# A nanobody against UPF0102 protein EBY57_06105

An arginine on a helix marks this site on EBY57_06105, a UPF0102 protein from Actinomycetota, offering a positive charge at the end of a long, partly nonpolar side chain. The structures and binding effects described here may be plausible, but all are computed and none is measured.

Target: MADSYRRGVLAERRVALNYQRCGFVVLERNWRCRAGELDLIVARDSTLVIVEVKWRRSAHFGGPAAAVTETKQSRMRAATAIWLAEHPEWSQRDDVAMRFDVAAVTGGEINILESAF

Starting nanobody: QVQLVETGGGLVQPGGSLRLSCTASGFTFSKYFATWYRQAPGKQRELVAVILPDGSGTNYTDSVRGRFTISRDNTKNMVYLQMNSLKPEDTAVYYCNVDLDKSWGQGTQVTVSS

Folding the sequences together gives this model.
């Protein structure tokens, strides 16, 4: 339990660093609202990316690394709407490209599935 | 083609009630979260309420919490906003939306005035 939690936190930090090295800035970490939770929100120029971080001991054992249940996707999308309502600097722009990525962390490797859903 | 049509607005006195309806067509409504937004003259559109696809969870902006209730009927492809204890500051055009859609309908005008 505690080890699994700690590894999840480390995975999120590593994913955040991966995006930062690609020129993104981190806007939110572990943001919560009543409708759901968002692991990371990052941005570069007019691109806003909501990232679900999935840590797995093994991709083979954990199944498809990209899989996010329909229920989880729906909650993430709802939470995003709420976040946007609280951030007019983003919601008022008509040039924003938004996507949902899945970052699969297996051991020391990070695989980003852009626009996963 | 996705269409959302808002109805139920009108003129009401402070303290009164209105029930807004949103009819959805052209898609599988039950797969998406639904929202109500409002826009007062000279102000930015603001989120009012959110409801999850199965109705299991809701969220409200602070200014309406406890006074407004969002609900949905997936068998009729409808979303509702029950507005009680209306105040002049609730005066706005109200819009429904689904998912993170950027398209807006005509909305329905709510005016709270003595």
């Amino acid at each position: 339990m505690a080890d699994s939690y700690r590894r999840g936190v480390l995975a999120e930090r590593r994913v955040a660093l991966n995006y930062q090295r690609c020129g993104f800035v981190v806007l939110e970490r572990n943001w919560r609202c009543r409708a759901g939770e968002l692991d990371l929100i990052v941005a570069r120029d007019s691109t806003l990316v909501i990232v679900e971080v999935k840590w797995r001991r093994s991709a083979h054992f954990g199944g498809p690394a990209a899989a996010v249940t329909e229920t989880k996707q729906s909650r993430m999308r709802a939470a995003t709407a709420i976040w946007l309502a609280e951030h007019p600097e983003w919601s008022q722009r008509d040039d924003v490209a938004m996507r949902f990525d899945v970052a699969a962390v297996t051991g020391g490797e990070i695989n980003i599935l852009e626009s996963a859903f | 083609q996705v269409q959302l049509v808002e109805t139920g607005g009108g003129l009401v006195q402070p303290g009164g009630s209105l029930r807004l309806s949103c009819t959805a067509s052209g898609f599988t409504f039950s797969k998406y979260f639904a929202t109500w937004y409002r826009q007062a003259p000279g102000k930015q559109r603001e989120l009012v309420a959110v409801i999850l696809p199965d109705g299991s969870g809701t969220n409200y902006t602070d200014s309406v919490r406890g006074r407004f209730t969002i609900s949905r009927d997936n068998t009729k492809n409808m979303v509702y906003l029950q507005m009680n204890s209306l105040k002049p500051e609730d005066t706005a055009v109200y819009y429904c939306n689904v998912d993170l859609d950027k398209s807006w309908g005509q909305g329905t005008q709510v005016t709270v005035s003595s």

Numbering runs sequentially along each chain and follows no antibody scheme. The arginine is target R77. Each candidate is built on the running best, initially the starting nanobody, and compared with it. Swaps are always in the binder.

## CDR3 and CDR1 at the target helix

The first candidate swaps D to S at position 101, a CDR3 residue with no lasting target contact. Predicted binding is much weaker, and no reliable binding pose emerges. The contacts do not explain this, though the aspartate may help shape the loop.

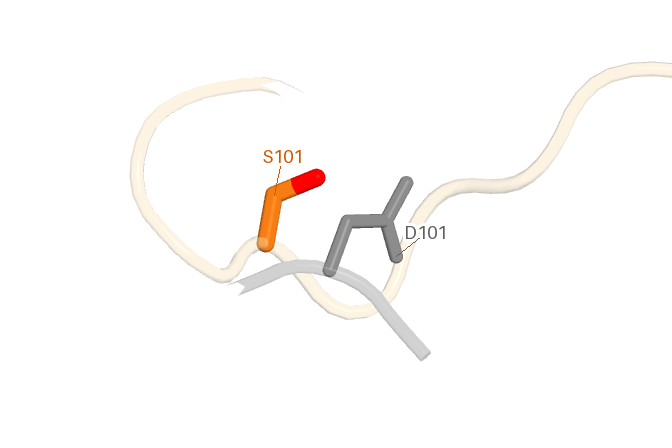
D to S at position 101, old side chain gray and new one orange, with no target residue (blue in other close-ups) near enough to draw. In every panel, a dashed line is a polar contact in that particular model; only those that persist from model to model count as bonds in the text.

Next door, L to N at position 100 replaces a leucine that rests against target R77, A81 and F100. The candidate underperforms badly in silico and has no dependable pose. A polar amide probably suits this largely nonpolar patch poorly.

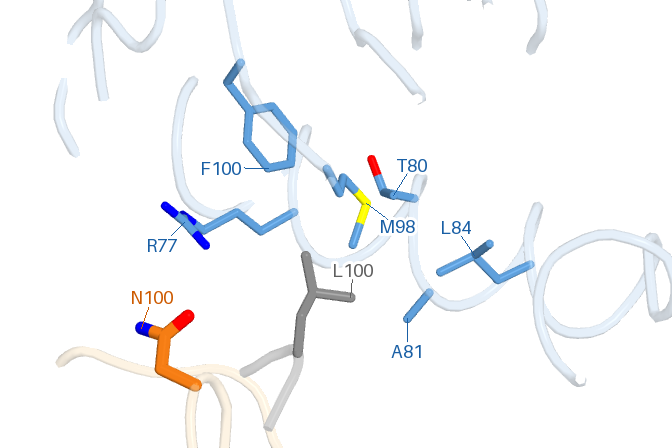
L to N at position 100, overlaid on the earlier pose, with target R77, A81 and F100.

In CDR1, F to Y at position 33 adds a hydroxyl to a ring lying on target R77, A78 and A81. The swap is predicted to be very harmful, leaving the binder's placement uncertain. The ring may fit too snugly to accept an extra polar group.

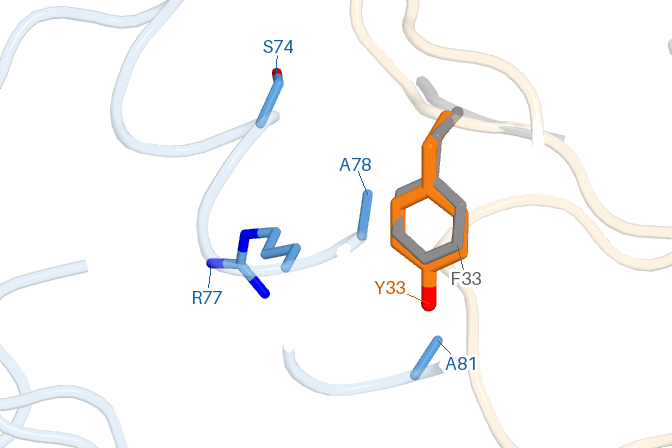
F to Y at position 33, with target R77, A78 and A81.

D to W at position 99 replaces the CDR3 aspartate that forms a salt bridge with target R77. Computed binding goes down sharply, and no convincing pose is found. Both the lost charge and the added bulk could be responsible.

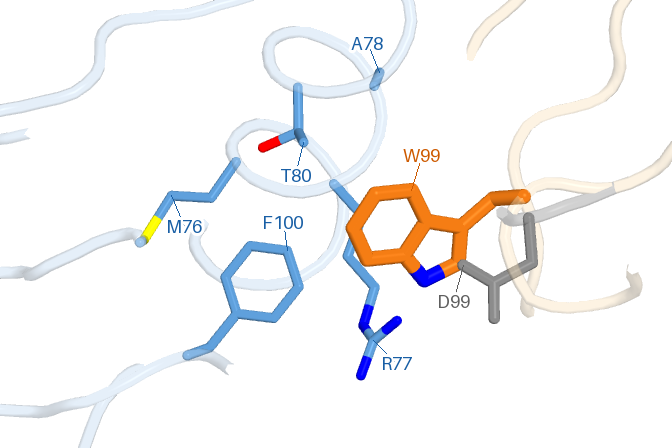
D to W at position 99, overlaid on the earlier pose, with target R77, T80 and F100.

## The CDR2 edge and CDR3

P to A at position 53 changes a CDR2 proline that leans on target S74. Predicted binding is stronger, and this candidate becomes the running best. The alanine only grazes S74, so the gain may come from a less constrained loop backbone.

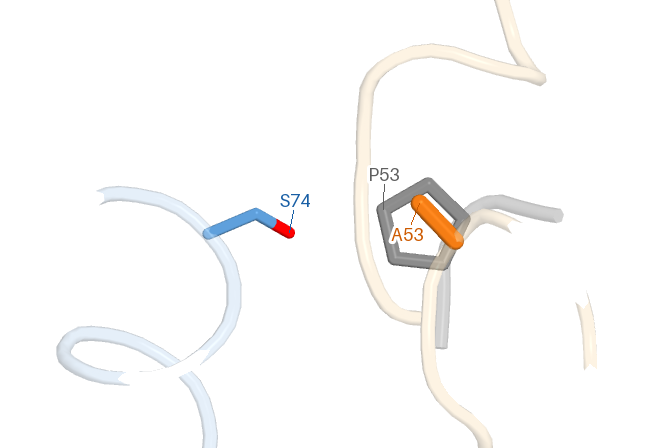
P to A at position 53, with target S74.

L to M at position 100 puts a longer, flexible side chain where leucine meets target R77, A81 and F100. This is predicted to destabilize the complex. Methionine keeps R77 and A81 but trades target F100 for M98, while binder S56 gains a hydrogen bond to target R75. Leucine's branched shape may fill the patch better.

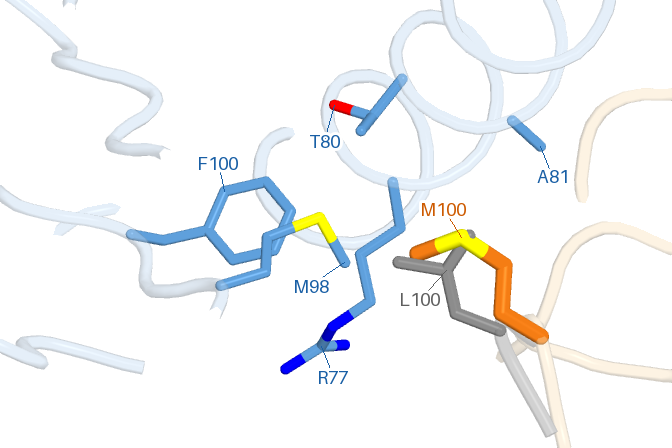
L to M at position 100, with target R77, A81, M98 and F100.

D to N at position 99 keeps the shape of target R77's salt-bridge partner and removes its charge. Predicted binding is far weaker. Asparagine still touches R77, but the bridge is gone and binder L100 loses target F100. The charge apparently matters, perhaps also for positioning the neighboring leucine.

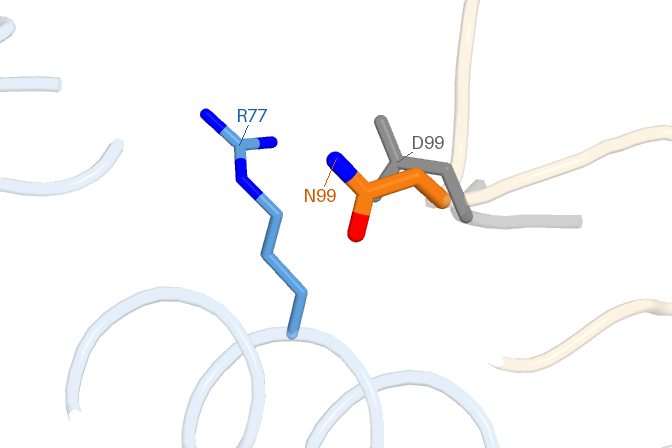
D to N at position 99, with target R77.

## CDR2 beside target I82 and R34

V to D at position 50 changes a CDR2 valine that sits against target I82. The candidate underperforms severely in silico, with no trustworthy pose. Burying a carboxylate against isoleucine likely strips away its water and offers nothing in return.

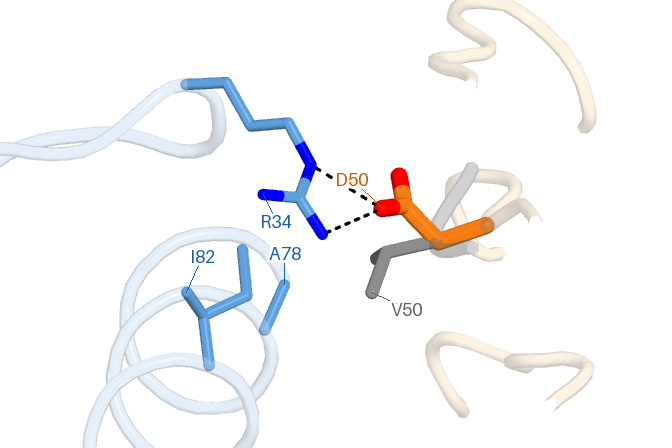
V to D at position 50, with target R34, A78 and I82.

The next candidate pairs G to A at position 57 with N to W at position 59. The glycine has no stable contact, while the asparagine by now touches target R34 and I82. Computed binding goes up, and both swaps enter the running best. Binder W59 lies on I82 and A57 brushes R34. Binder T58 gains a backbone hydrogen bond to R34, and binder R65 no longer sits near that like charge. Better cover of I82 and less repulsion are plausible reasons, but this candidate cannot divide the credit between its swaps.

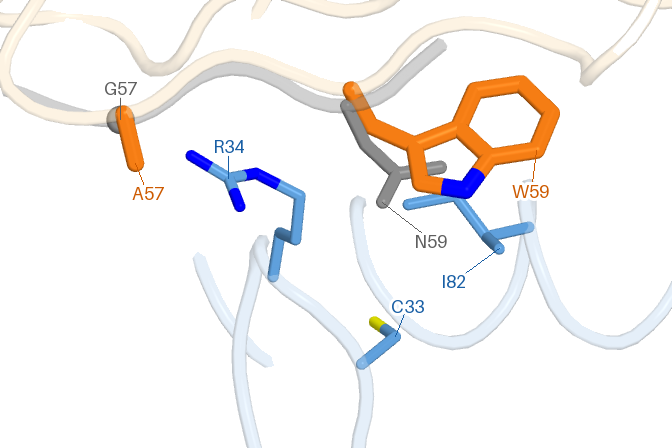
G to A at position 57 and N to W at position 59, with target C33, R34 and I82.

## Around target R77 and S74

D to G at position 99 removes the side chain that pairs with target R77. The swap is predicted to destabilize the complex greatly. Glycine makes no lasting contact, and it may loosen CDR3 as well as forfeit the salt bridge.

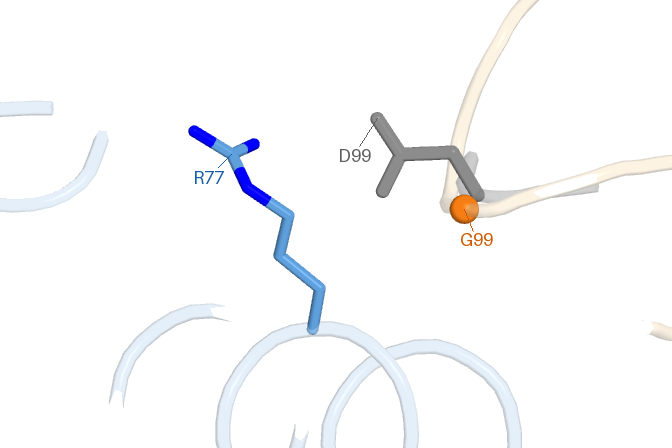
D to G at position 99, with target R77.

D to L at position 99 sets a nonpolar group in place of that same salt-bridging aspartate. Predicted binding is weaker, though the drop is smaller than with the other replacements here. Leucine holds no steady contact, and target A81 passes from binder F33 to binder L47. The missing charge is again the likely cost, but the contacts leave the milder loss unexplained.

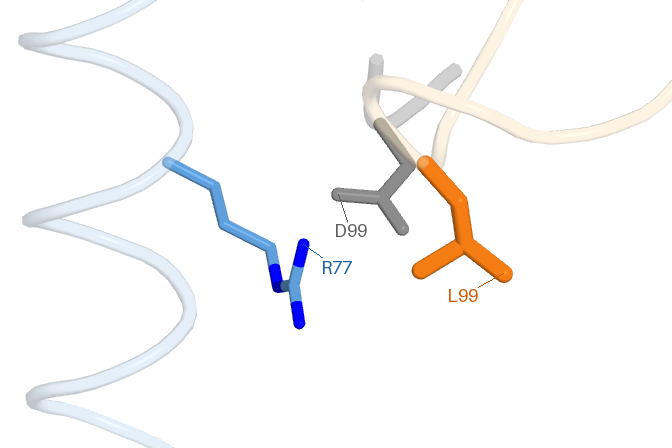
D to L at position 99, with target R77.

In CDR1, Y to L at position 32 replaces a tyrosine that only skims target S74. The swap is predicted to be harmless but brings no gain, so the running best keeps its tyrosine. Leucine skims S74 too, suggesting that this position contributes little.

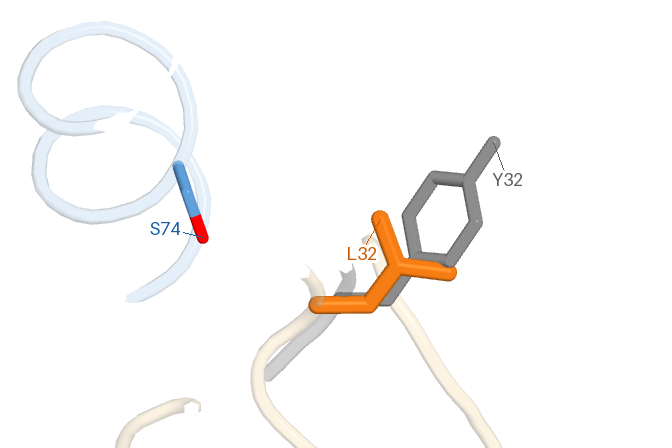
Y to L at position 32, with target S74.

F to R at position 33 exchanges the ring on target R77, A78 and A81 for a positive side chain. Computed binding goes down steeply, and the binder finds no well-defined pose. Arginine probably repels R77 and covers the alanines poorly.

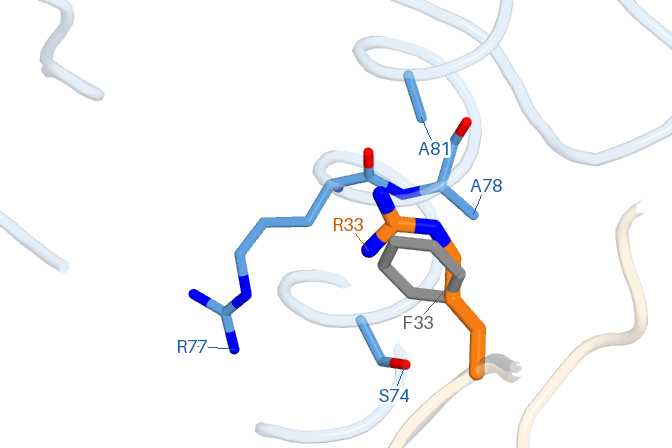
F to R at position 33, overlaid on the earlier pose, with target R77, A78 and A81.

L to K at position 100 alters a leucine that now lies against target R77, T80, A81 and F100. This is predicted to be very harmful. The binder shifts, and the lysine has no stable hold on the target. A positive charge likely fits badly on a nonpolar patch beside an arginine.

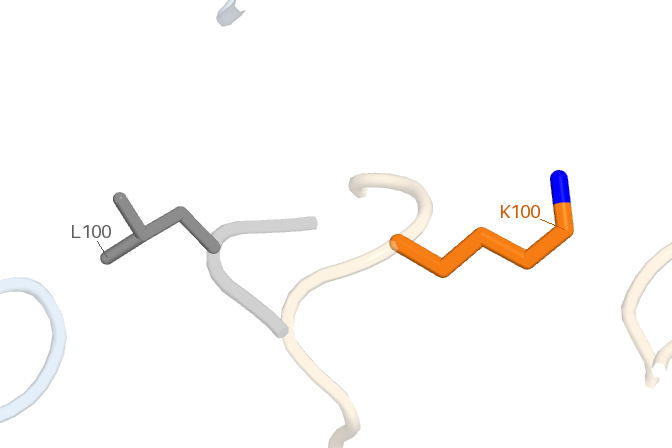
L to K at position 100, with the old binder overlaid on the new pose and no target residue near enough to draw.

Y to S at position 32 comes together with L to W at position 100. The tyrosine grazes target S74, and the leucine covers target R77, T80, A81 and F100. The candidate underperforms in silico. Serine still grazes S74. Tryptophan keeps R77 and T80 but reaches target L84 and M98 in place of A81 and F100, and binder F33 loses A81 too. The large ring may hold the binder off the helix, although the serine could share the blame.

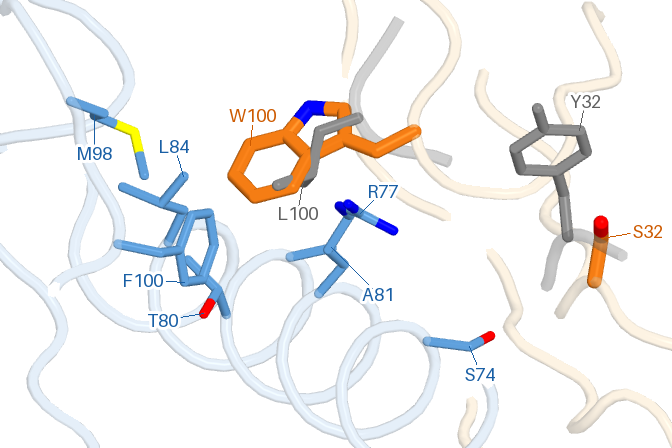
Y to S at position 32 and L to W at position 100, with target S74, R77, A81, L84, M98 and F100.

## Across the CDR loops

A to M at position 34 enlarges a CDR1 residue that has no persistent target contact. The swap is predicted to be helpful and joins the running best. Methionine makes no such contact either, so the interface offers no explanation. It may fill space within the nanobody and steady the neighboring binder F33.

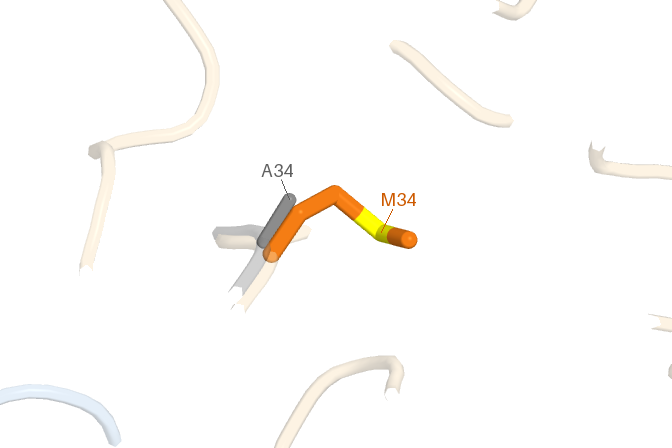
A to M at position 34, with no target residue near enough to draw.

W to N at position 59 restores the original residue where tryptophan rests on target I82, leaving binder A57 in place. Predicted binding is weaker. Asparagine still touches I82, but binder R65 is again close to target R34. This isolates a benefit of the tryptophan, perhaps from covering I82 more fully and keeping the arginines apart.

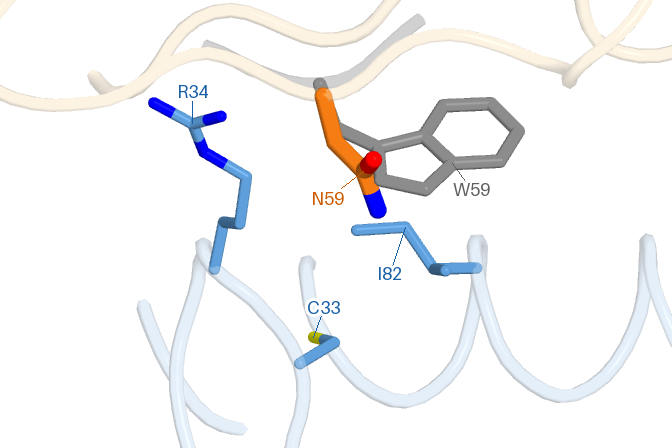
W to N at position 59, with target C33, R34 and I82.

L to A at position 100 shortens the side chain spanning target R77, T80, A81 and F100. Computed binding goes down a long way. Alanine has no steady contact, and a new salt bridge from binder K31 to target E70 does not compensate. A methyl group seems too small to reach the patch.

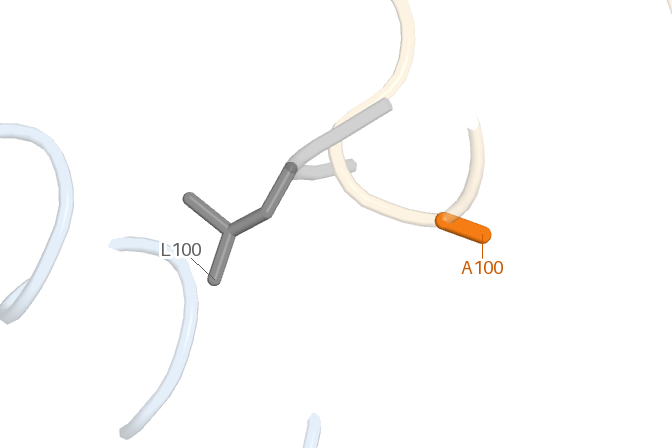
L to A at position 100, with the old binder overlaid on the new pose and no target residue near enough to draw.

F to R at position 33 is combined with T to N at position 58. The phenylalanine lies on target R77, A78 and A81, and the threonine has a backbone hydrogen bond to target R34. The pair is predicted to destabilize the complex severely, and no credible pose results. The arginine alone already had a similar effect, so little can be concluded about the asparagine.

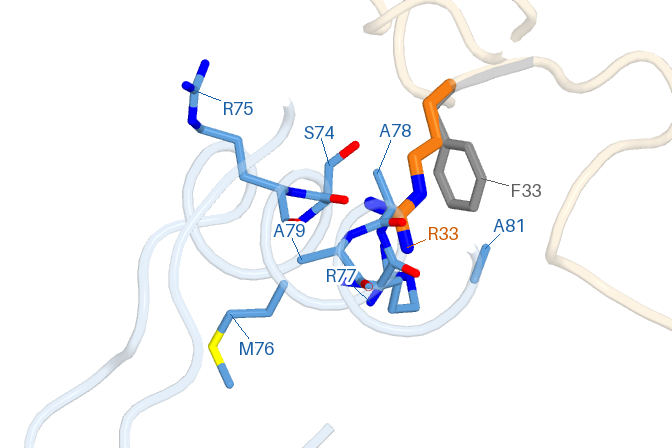
F to R at position 33, overlaid on the earlier pose, with target R77, A78 and A81.

## The complex as a whole

The best design carries P to A at position 53, G to A at position 57, N to W at position 59 and A to M at position 34. Its predicted binding is much stronger than the starting nanobody's, and its interface is modelled with confidence.

Final nanobody: QVQLVETGGGLVQPGGSLRLSCTASGFTFSKYFMTWYRQAPGKQRELVAVILADGSATWYTDSVRGRFTISRDNTKNMVYLQMNSLKPEDTAVYYCNVDLDKSWGQGTQVTVSS

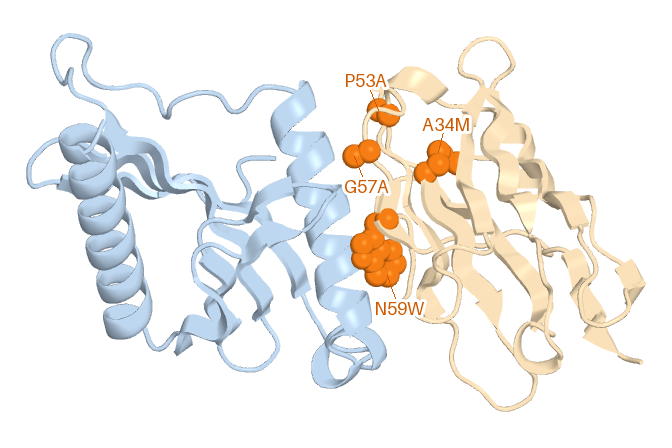
The final complex, with the target pale blue, the binder pale orange and side chains that differ from the start as orange spheres.

## What the target wants

The predictions favor well-fitted nonpolar side chains along the target helix. Binder F33 covers target R77, A78 and A81, and leucine at binder position 100 spans target R77, T80, A81 and F100 better than the smaller, larger or more polar residues tried. Binder L47, V50 and W59 gather on target I82. At the edges, binder L52 meets target A35 and R75, binder Q44 touches target Q92, and the backbone hydrogen bond from binder T58 holds target R34.

The predictions also favor aspartate at binder positions 99 and 101. The salt bridge from D99 to target R77 appears in earlier models but is not among the final design's steady contacts, so it may be only part of the reason. Alanine at binder position 53 and methionine at 34 are predicted to help with little or no direct contact, while position 32 tolerates leucine.

The swaps to avoid, by these predictions, put a positive charge near target R77, a carboxylate against target I82 or a hydroxyl on binder F33, or remove either CDR3 aspartate.